# Substitutions in a minibinder against a DUF7793 protein

The target was a DUF7793 domain-containing protein from a Flavobacteriales bacterium.

Target sequence: MNKSINNISLDHAEISLREDGIVEINTKSSSELGIEQCMENQKAYAQLLEAKRYPMIHIVGKYVTIDKKARKYAASEEALRFSVAEAYVITSLAHKILAKFYLKVDKPSVPTKFFSTKVAAENWLKEFL

Starting binder sequence: NKKEEIEEQIRKLKTNLKQLTSLRKELRELIKKLEEEAEGGDEDEDDDDDDEESNEDKYKFYKDKYKEVSLLMEENQKDLEELENQ

Predicted starting complex, target first:
Amino acid sequence: MNKSINNISLDHAEISLREDGIVEINTKSSSELGIEQCMENQKAYAQLLEAKRYPMIHIVGKYVTIDKKARKYAASEEALRFSVAEAYVITSLAHKILAKFYLKVDKPSVPTKFFSTKVAAENWLKEFL
Amino acid sequence: NKKEEIEEQIRKLKTNLKQLTSLRKELRELIKKLEEEAEGGDEDEDDDDDDEESNEDKYKFYKDKYKEVSLLMEENQKDLEELENQ
């Protein structure tokens, strides 16, 4: 089936399938991510993507927060079923501390790394194309 | 607009504090669990295969992060108080 949709706008994020095969999630500034936002992302992935795994890049806006339940879900095999690797672009010190905690405690089920620039994240994700 | 800039900084600080408060609470619970396991002896559990990492390594990590989070919270709280006293 030829998918004519390559971008989905949600209240908390813009999600797109790029021509290079990377899925890009731009999480809007000040979003508070709970389970509802995670489920909306999953629904968007199902509309955009084929039944296979893609490298995913998350551009995290300023002041974005995530609650504990959503954070643990994000690391789960179910949440990552469309993903071969997860890159997060983050800038704040609070986000950097949360990132290290997430990797250590929640242990996402696919390769996951955090970056300070989009270019660095994209270079790493190319290894999974 | 200077008022909008100050309001944005206050929002940033409150958002950071909310996230950090939740994270610190989680760290405290993890630390407490490990301390209770050490008091109860090791045959307790259990599960088991999670050990690419020792409980001593986990404990050090949680304590270090608890300290880092606490320092950042203190710093942000001071900044917030200064802005709100404007």

The site combined a helical surface, including target K68, R71 and residues from L93 to V105, with loops carrying target S30, E32 and Y63 to I66. The 86-residue binder met it with two helices joined by an acidic loop. All structures and binding outcomes here were computed, not measured. Each trial made a substitution in the best design so far, called the reference, and was compared with it.

## The helical surface and the neighbouring loop

Trial 1 made F61M in binder helix 2, where the phenylalanine lay against target F101 and K104. The variant ranked far lower, and the starting design remained the reference. No reliable bound arrangement emerged, so the new contacts could not be read. Methionine is hydrophobic but flexible, and probably could not replace a rigid aromatic face.

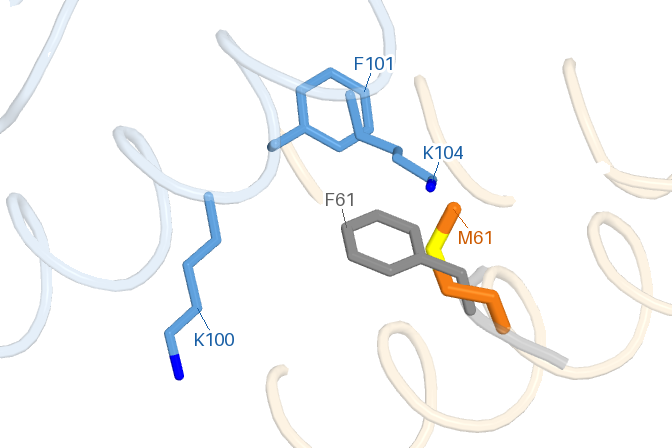
F61M beside target K100, F101 and K104, with the old side chain in gray, the new one in orange and target residues in blue. These views use one predicted model apiece and draw its polar contacts as dashes; some don't hold up in repeat predictions, and the text doesn't count them.

Trial 2 introduced Q19N in helix 1. The glutamine packed against target T65 and L98 and hydrogen-bonded to the backbone of target I66. The variant was predicted to bind more weakly and was dropped. Asparagine kept the T65 contact but lost L98, and its hydrogen bond moved to the backbone of target V64. Elsewhere, binder T15 met target T65, while binder E26 paired with target K72 but also approached the like-charged target D106. The shorter side chain apparently could not span the same space.

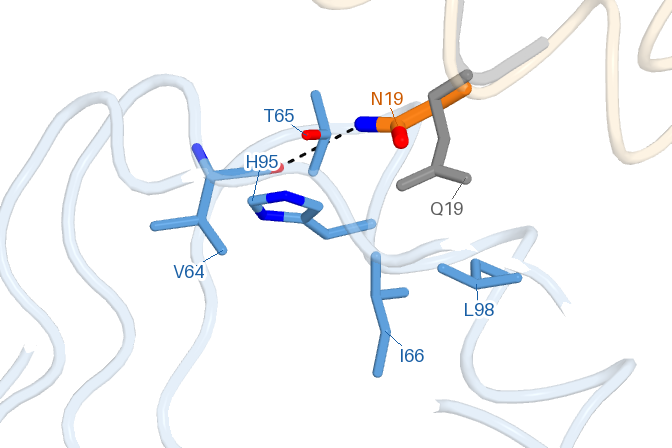
Q19N with target V64, T65, I66, H95 and L98.

In trial 3, E26G removed a helix 1 glutamate that rested on target K68 and F101 and formed a salt bridge with target R71. It was far inferior by the score and was not kept. The complex could not be modelled with confidence. Glycine offers neither charge nor side-chain packing and tends to destabilize helices, any of which could have contributed.

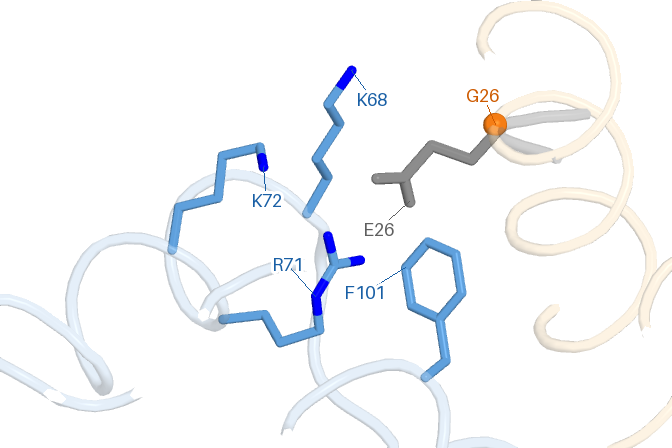
E26G, with the variant laid onto the earlier design's pose, near target K68, R71, K72 and F101.

Trial 4 tested N76Y at a helix 2 position with no persistent target contact. This design was predicted to bind more tightly and became the reference. The tyrosine only grazed target A94, but contacts shifted along helix 1. Binder R11 replaced binder K18 as the salt-bridge partner of target E32, and binder T15 left target Y63 to pack against and hydrogen-bond with E32. Binder Q19 lost touch with target L98. A small change in how the binder sat may have mattered more than the tyrosine's own contact.

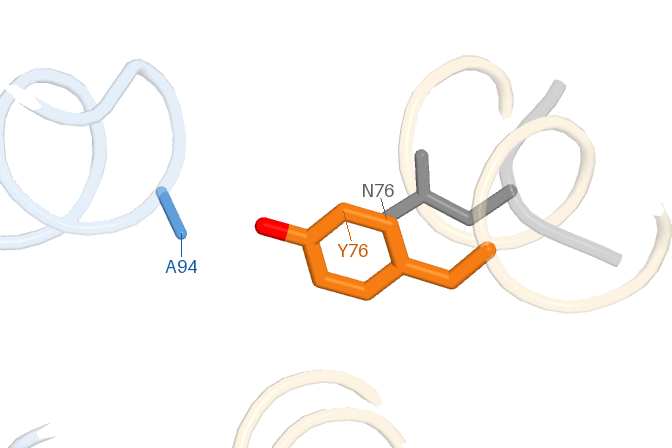
N76Y next to target A94.

Trial 5 applied Q19N to the new reference, in which the glutamine touched target T65 and bonded to the target I66 backbone. The variant ranked far lower and was discarded. Asparagine again touched T65 and bonded to the target V64 backbone, while binder R11 and T15 lost their polar links to target E32. Shortening this side chain seemed to disturb neighbouring interactions as well as its own.

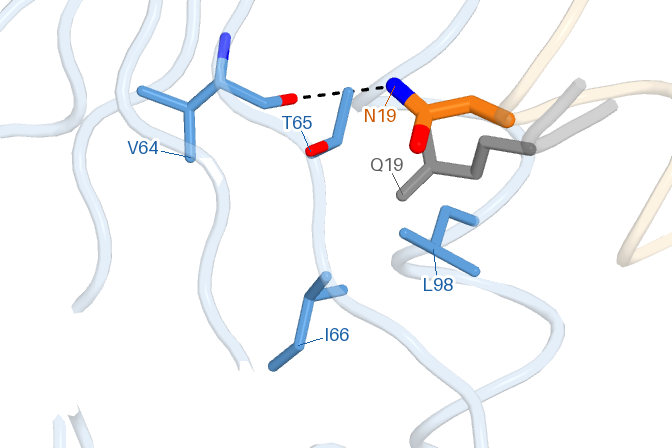
Q19N in the N76Y background, with target V64, T65, I66 and L98.

Trial 6 replaced the same glutamine, with its contacts to target T65 and I66, by Q19F. The ranking was essentially unchanged, and the reference stood. Phenylalanine packed against target T65, I66 and L98, but could not make the backbone hydrogen bond. The binder also lost the T15 hydrogen bond to target E32, the L23 contact with target L98 and a salt bridge from E26 to target K68. Added packing plausibly offset these losses.

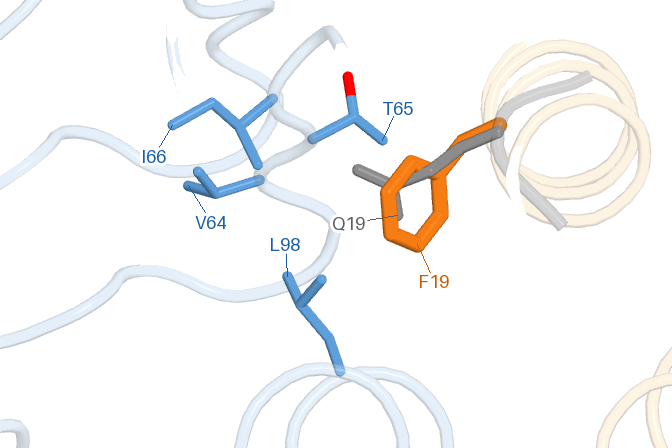
Q19F among target V64, T65, I66 and L98.

Trial 7 returned to F61M, with the phenylalanine now contacting target K100, F101 and K104. Predicted binding was much weaker, so the phenylalanine stayed. Once more the binder found no dependable placement, suggesting that N76Y had not lessened its reliance on this ring.

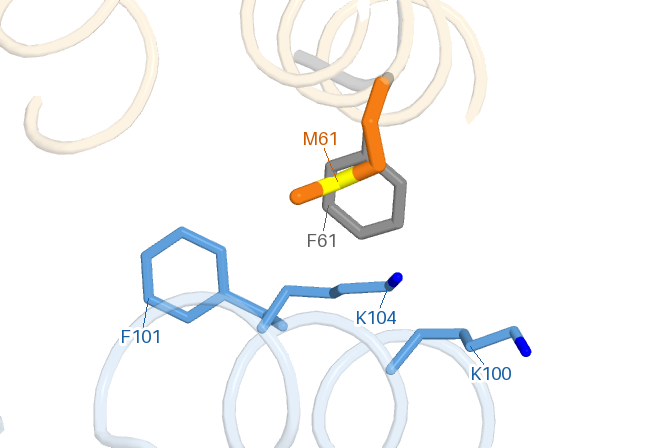
F61M in the N76Y background, beside target K100, F101 and K104.

## The start of helix 1 and the connecting loop

Trial 8 made Q9W near the start of helix 1, where the glutamine had no lasting contact with the target. The variant was inferior by the score and was set aside. Tryptophan merely brushed target Y63. A large ring left mostly exposed would offer little benefit, though the contacts did not explain the decline.

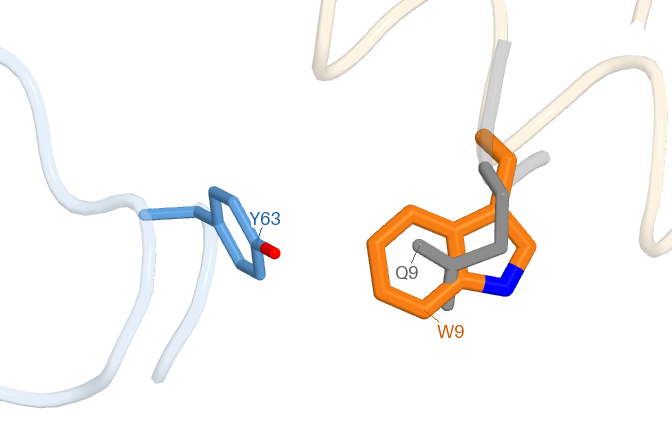
Q9W near target Y63.

Trial 9 placed D44P in the binder's acidic loop, at an aspartate that did not steadily engage the target. It ranked about level with the reference, which was retained. Proline likewise stayed clear of the target, so the lost charge and stiffer backbone probably had little bearing on the interface.

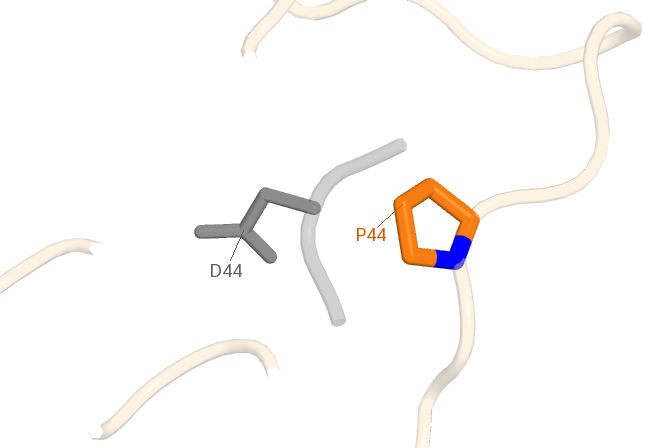
D44P, with the old binder laid onto the new pose and no target residue close enough to be drawn.

In trial 10, T15L changed a helix 1 threonine that hydrogen-bonded to target E32 and packed against E32 and target T65. The variant ranked higher and became the reference, now carrying N76Y+T15L. Leucine gave up the hydrogen bond but extended the packing to target S30. Binder K18 took back the E32 salt bridge from binder R11, binder Q19 regained target L98, and binder L20 met target A94. Leucine favors helices and can cover the carbon atoms of polar side chains, so it may have seated helix 1 more snugly.

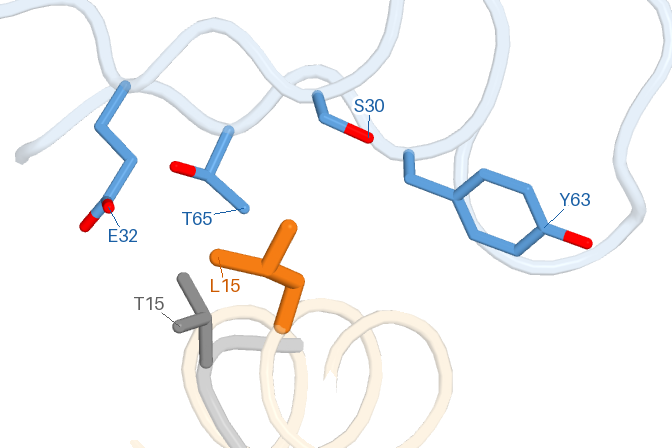
T15L with target S30, E32, Y63 and T65.

Trial 11 tested K12Y, replacing a helix 1 lysine that lay against target Y63. The variant was predicted to bind more weakly and was not carried forward. Tyrosine still touched Y63, but binder N16 lost its contact with that residue and binder Q19 lost target L98. The bulkier ring may have nudged the helix away.

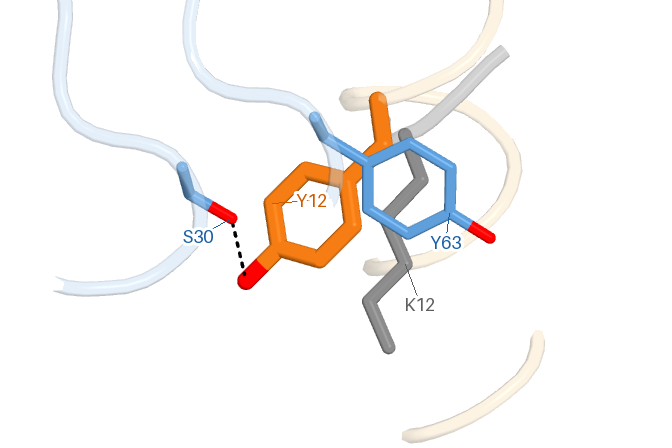
K12Y beside target S30 and Y63.

## Across the face of both helices

Trial 12 introduced Q19M where the glutamine again packed against target T65 and L98 and bonded to the target I66 backbone. The score barely distinguished the two designs, and glutamine was kept. Methionine preserved the packing without the hydrogen bond. Binder R11 replaced binder K18 at target E32, while binder L15 lost target S30 and binder L20 lost target A94. Taken with the asparagine and phenylalanine results, this suggested that reach mattered more than hydrogen bonding at binder position 19.

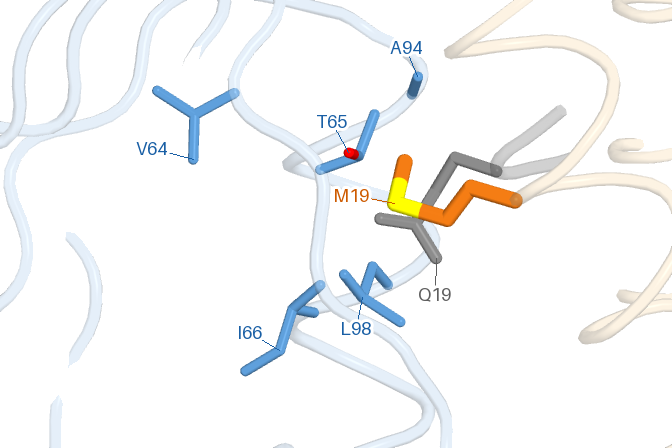
Q19M with target V64, T65, I66, A94 and L98.

Trial 13 made E26D. In this reference, the glutamate packed against target K68 and F101 and formed salt bridges with target K68 and R71. The variant was far inferior by the score and was dropped. Aspartate retained all those partners, but binder Q19 lost target L98 and binder F61 lost target F101. Charge alone was evidently insufficient. The shorter side chain may have held its salt bridges only by pulling the binder out of position.

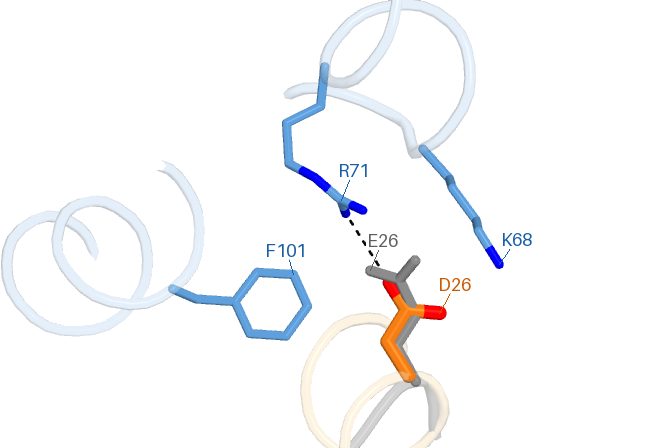
E26D facing target K68, R71 and F101.

Trial 14, F61Y, added a hydroxyl to the ring that rested on target K100, F101 and K104. Binding was predicted to be much weaker, and the reference was unchanged. Of those partners, tyrosine kept only K104. Binder L23 lost target L98 and binder K65 lost target K100, although binder E68 gained packing against target I97. The hydroxyl probably found no room or polar partner, displacing the ring from F101.

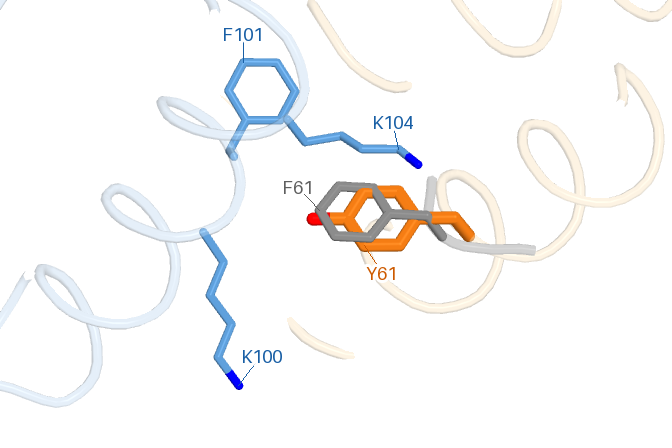
F61Y with target K100, F101 and K104.

Trial 15 tested E68V in helix 2, at a glutamate that only skimmed target I97. The variant ranked lower and was not adopted. Valine did pack against I97, so the contacts did not account for the result. Its branched side chain is less suited to a helix, which may have outweighed the hydrophobic gain.

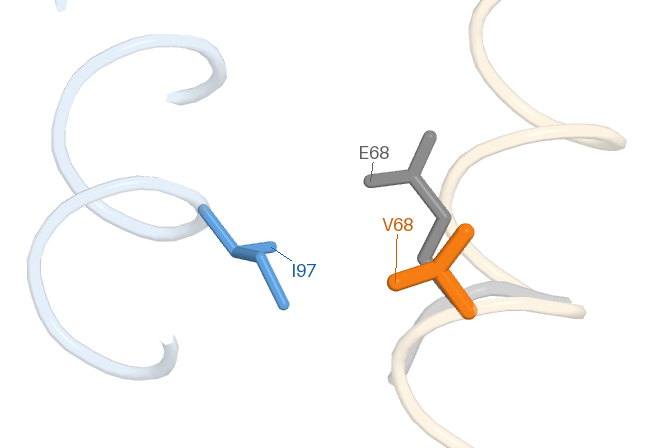
E68V next to target I97.

Trial 16 made K12F at the lysine lying against target Y63. This design was inferior by the score, leaving the reference in place. Phenylalanine touched Y63, but binder N16, Q19 and L20 lost target Y63, L98 and A94, respectively. The resemblance to K12Y suggested that the ring itself, or the loss of lysine's charge, was responsible, rather than tyrosine's hydroxyl.

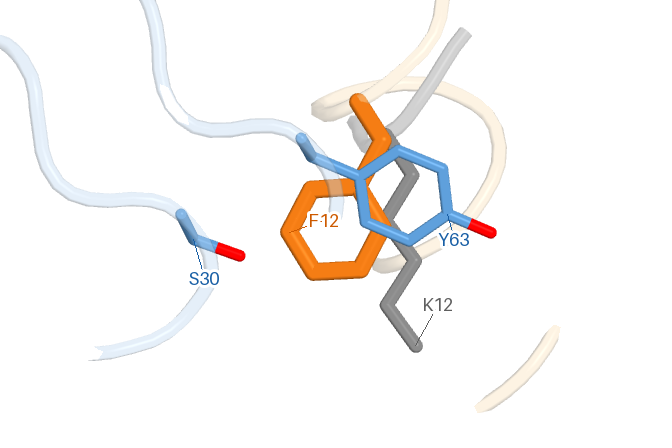
K12F beside target S30 and Y63.

## The design and its site

The best design overall was N76Y+T15L, which ranked above the start and had a confidently modelled interface.

Final binder sequence: NKKEEIEEQIRKLKLNLKQLTSLRKELRELIKKLEEEAEGGDEDEDDDDDDEESNEDKYKFYKDKYKEVSLLMEEYQKDLEELENQ

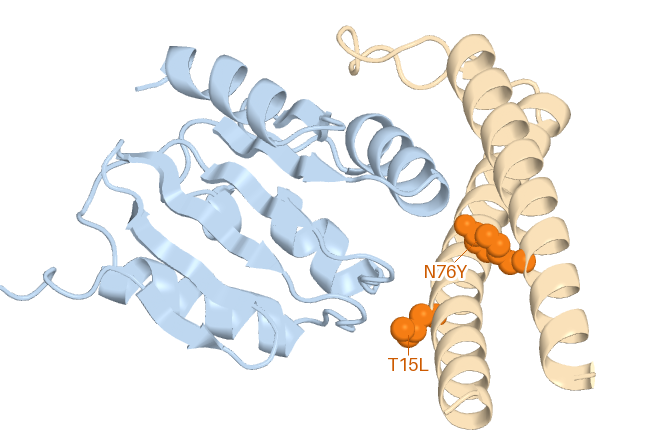
The whole final complex, with the target in pale blue, the binder in pale orange and the side chains that differ from the start as orange spheres.

The predictions favored a hydrophobic centre around target F101, covered by binder F61, L23, L27 and L30, with binder L20 and L72 reaching toward target A94. The leucines among these were never varied, so their roles rested on modelled contacts alone. Binder position 61 called for phenylalanine over methionine or tyrosine. Position 26 called for the full length and charge of glutamate against target K68 and R71, with both glycine and aspartate ranking far lower.

Along the target loops, the predictions favored leucine at binder position 15 and a side chain with enough reach at position 19, where glutamine, methionine or phenylalanine served and asparagine did not. Tyrosine was preferred to asparagine at binder position 76, perhaps indirectly. Aromatic rings at binder positions 9 and 12 and valine at 68 were disfavored, so added hydrophobic contact was no sure route to tighter predicted binding.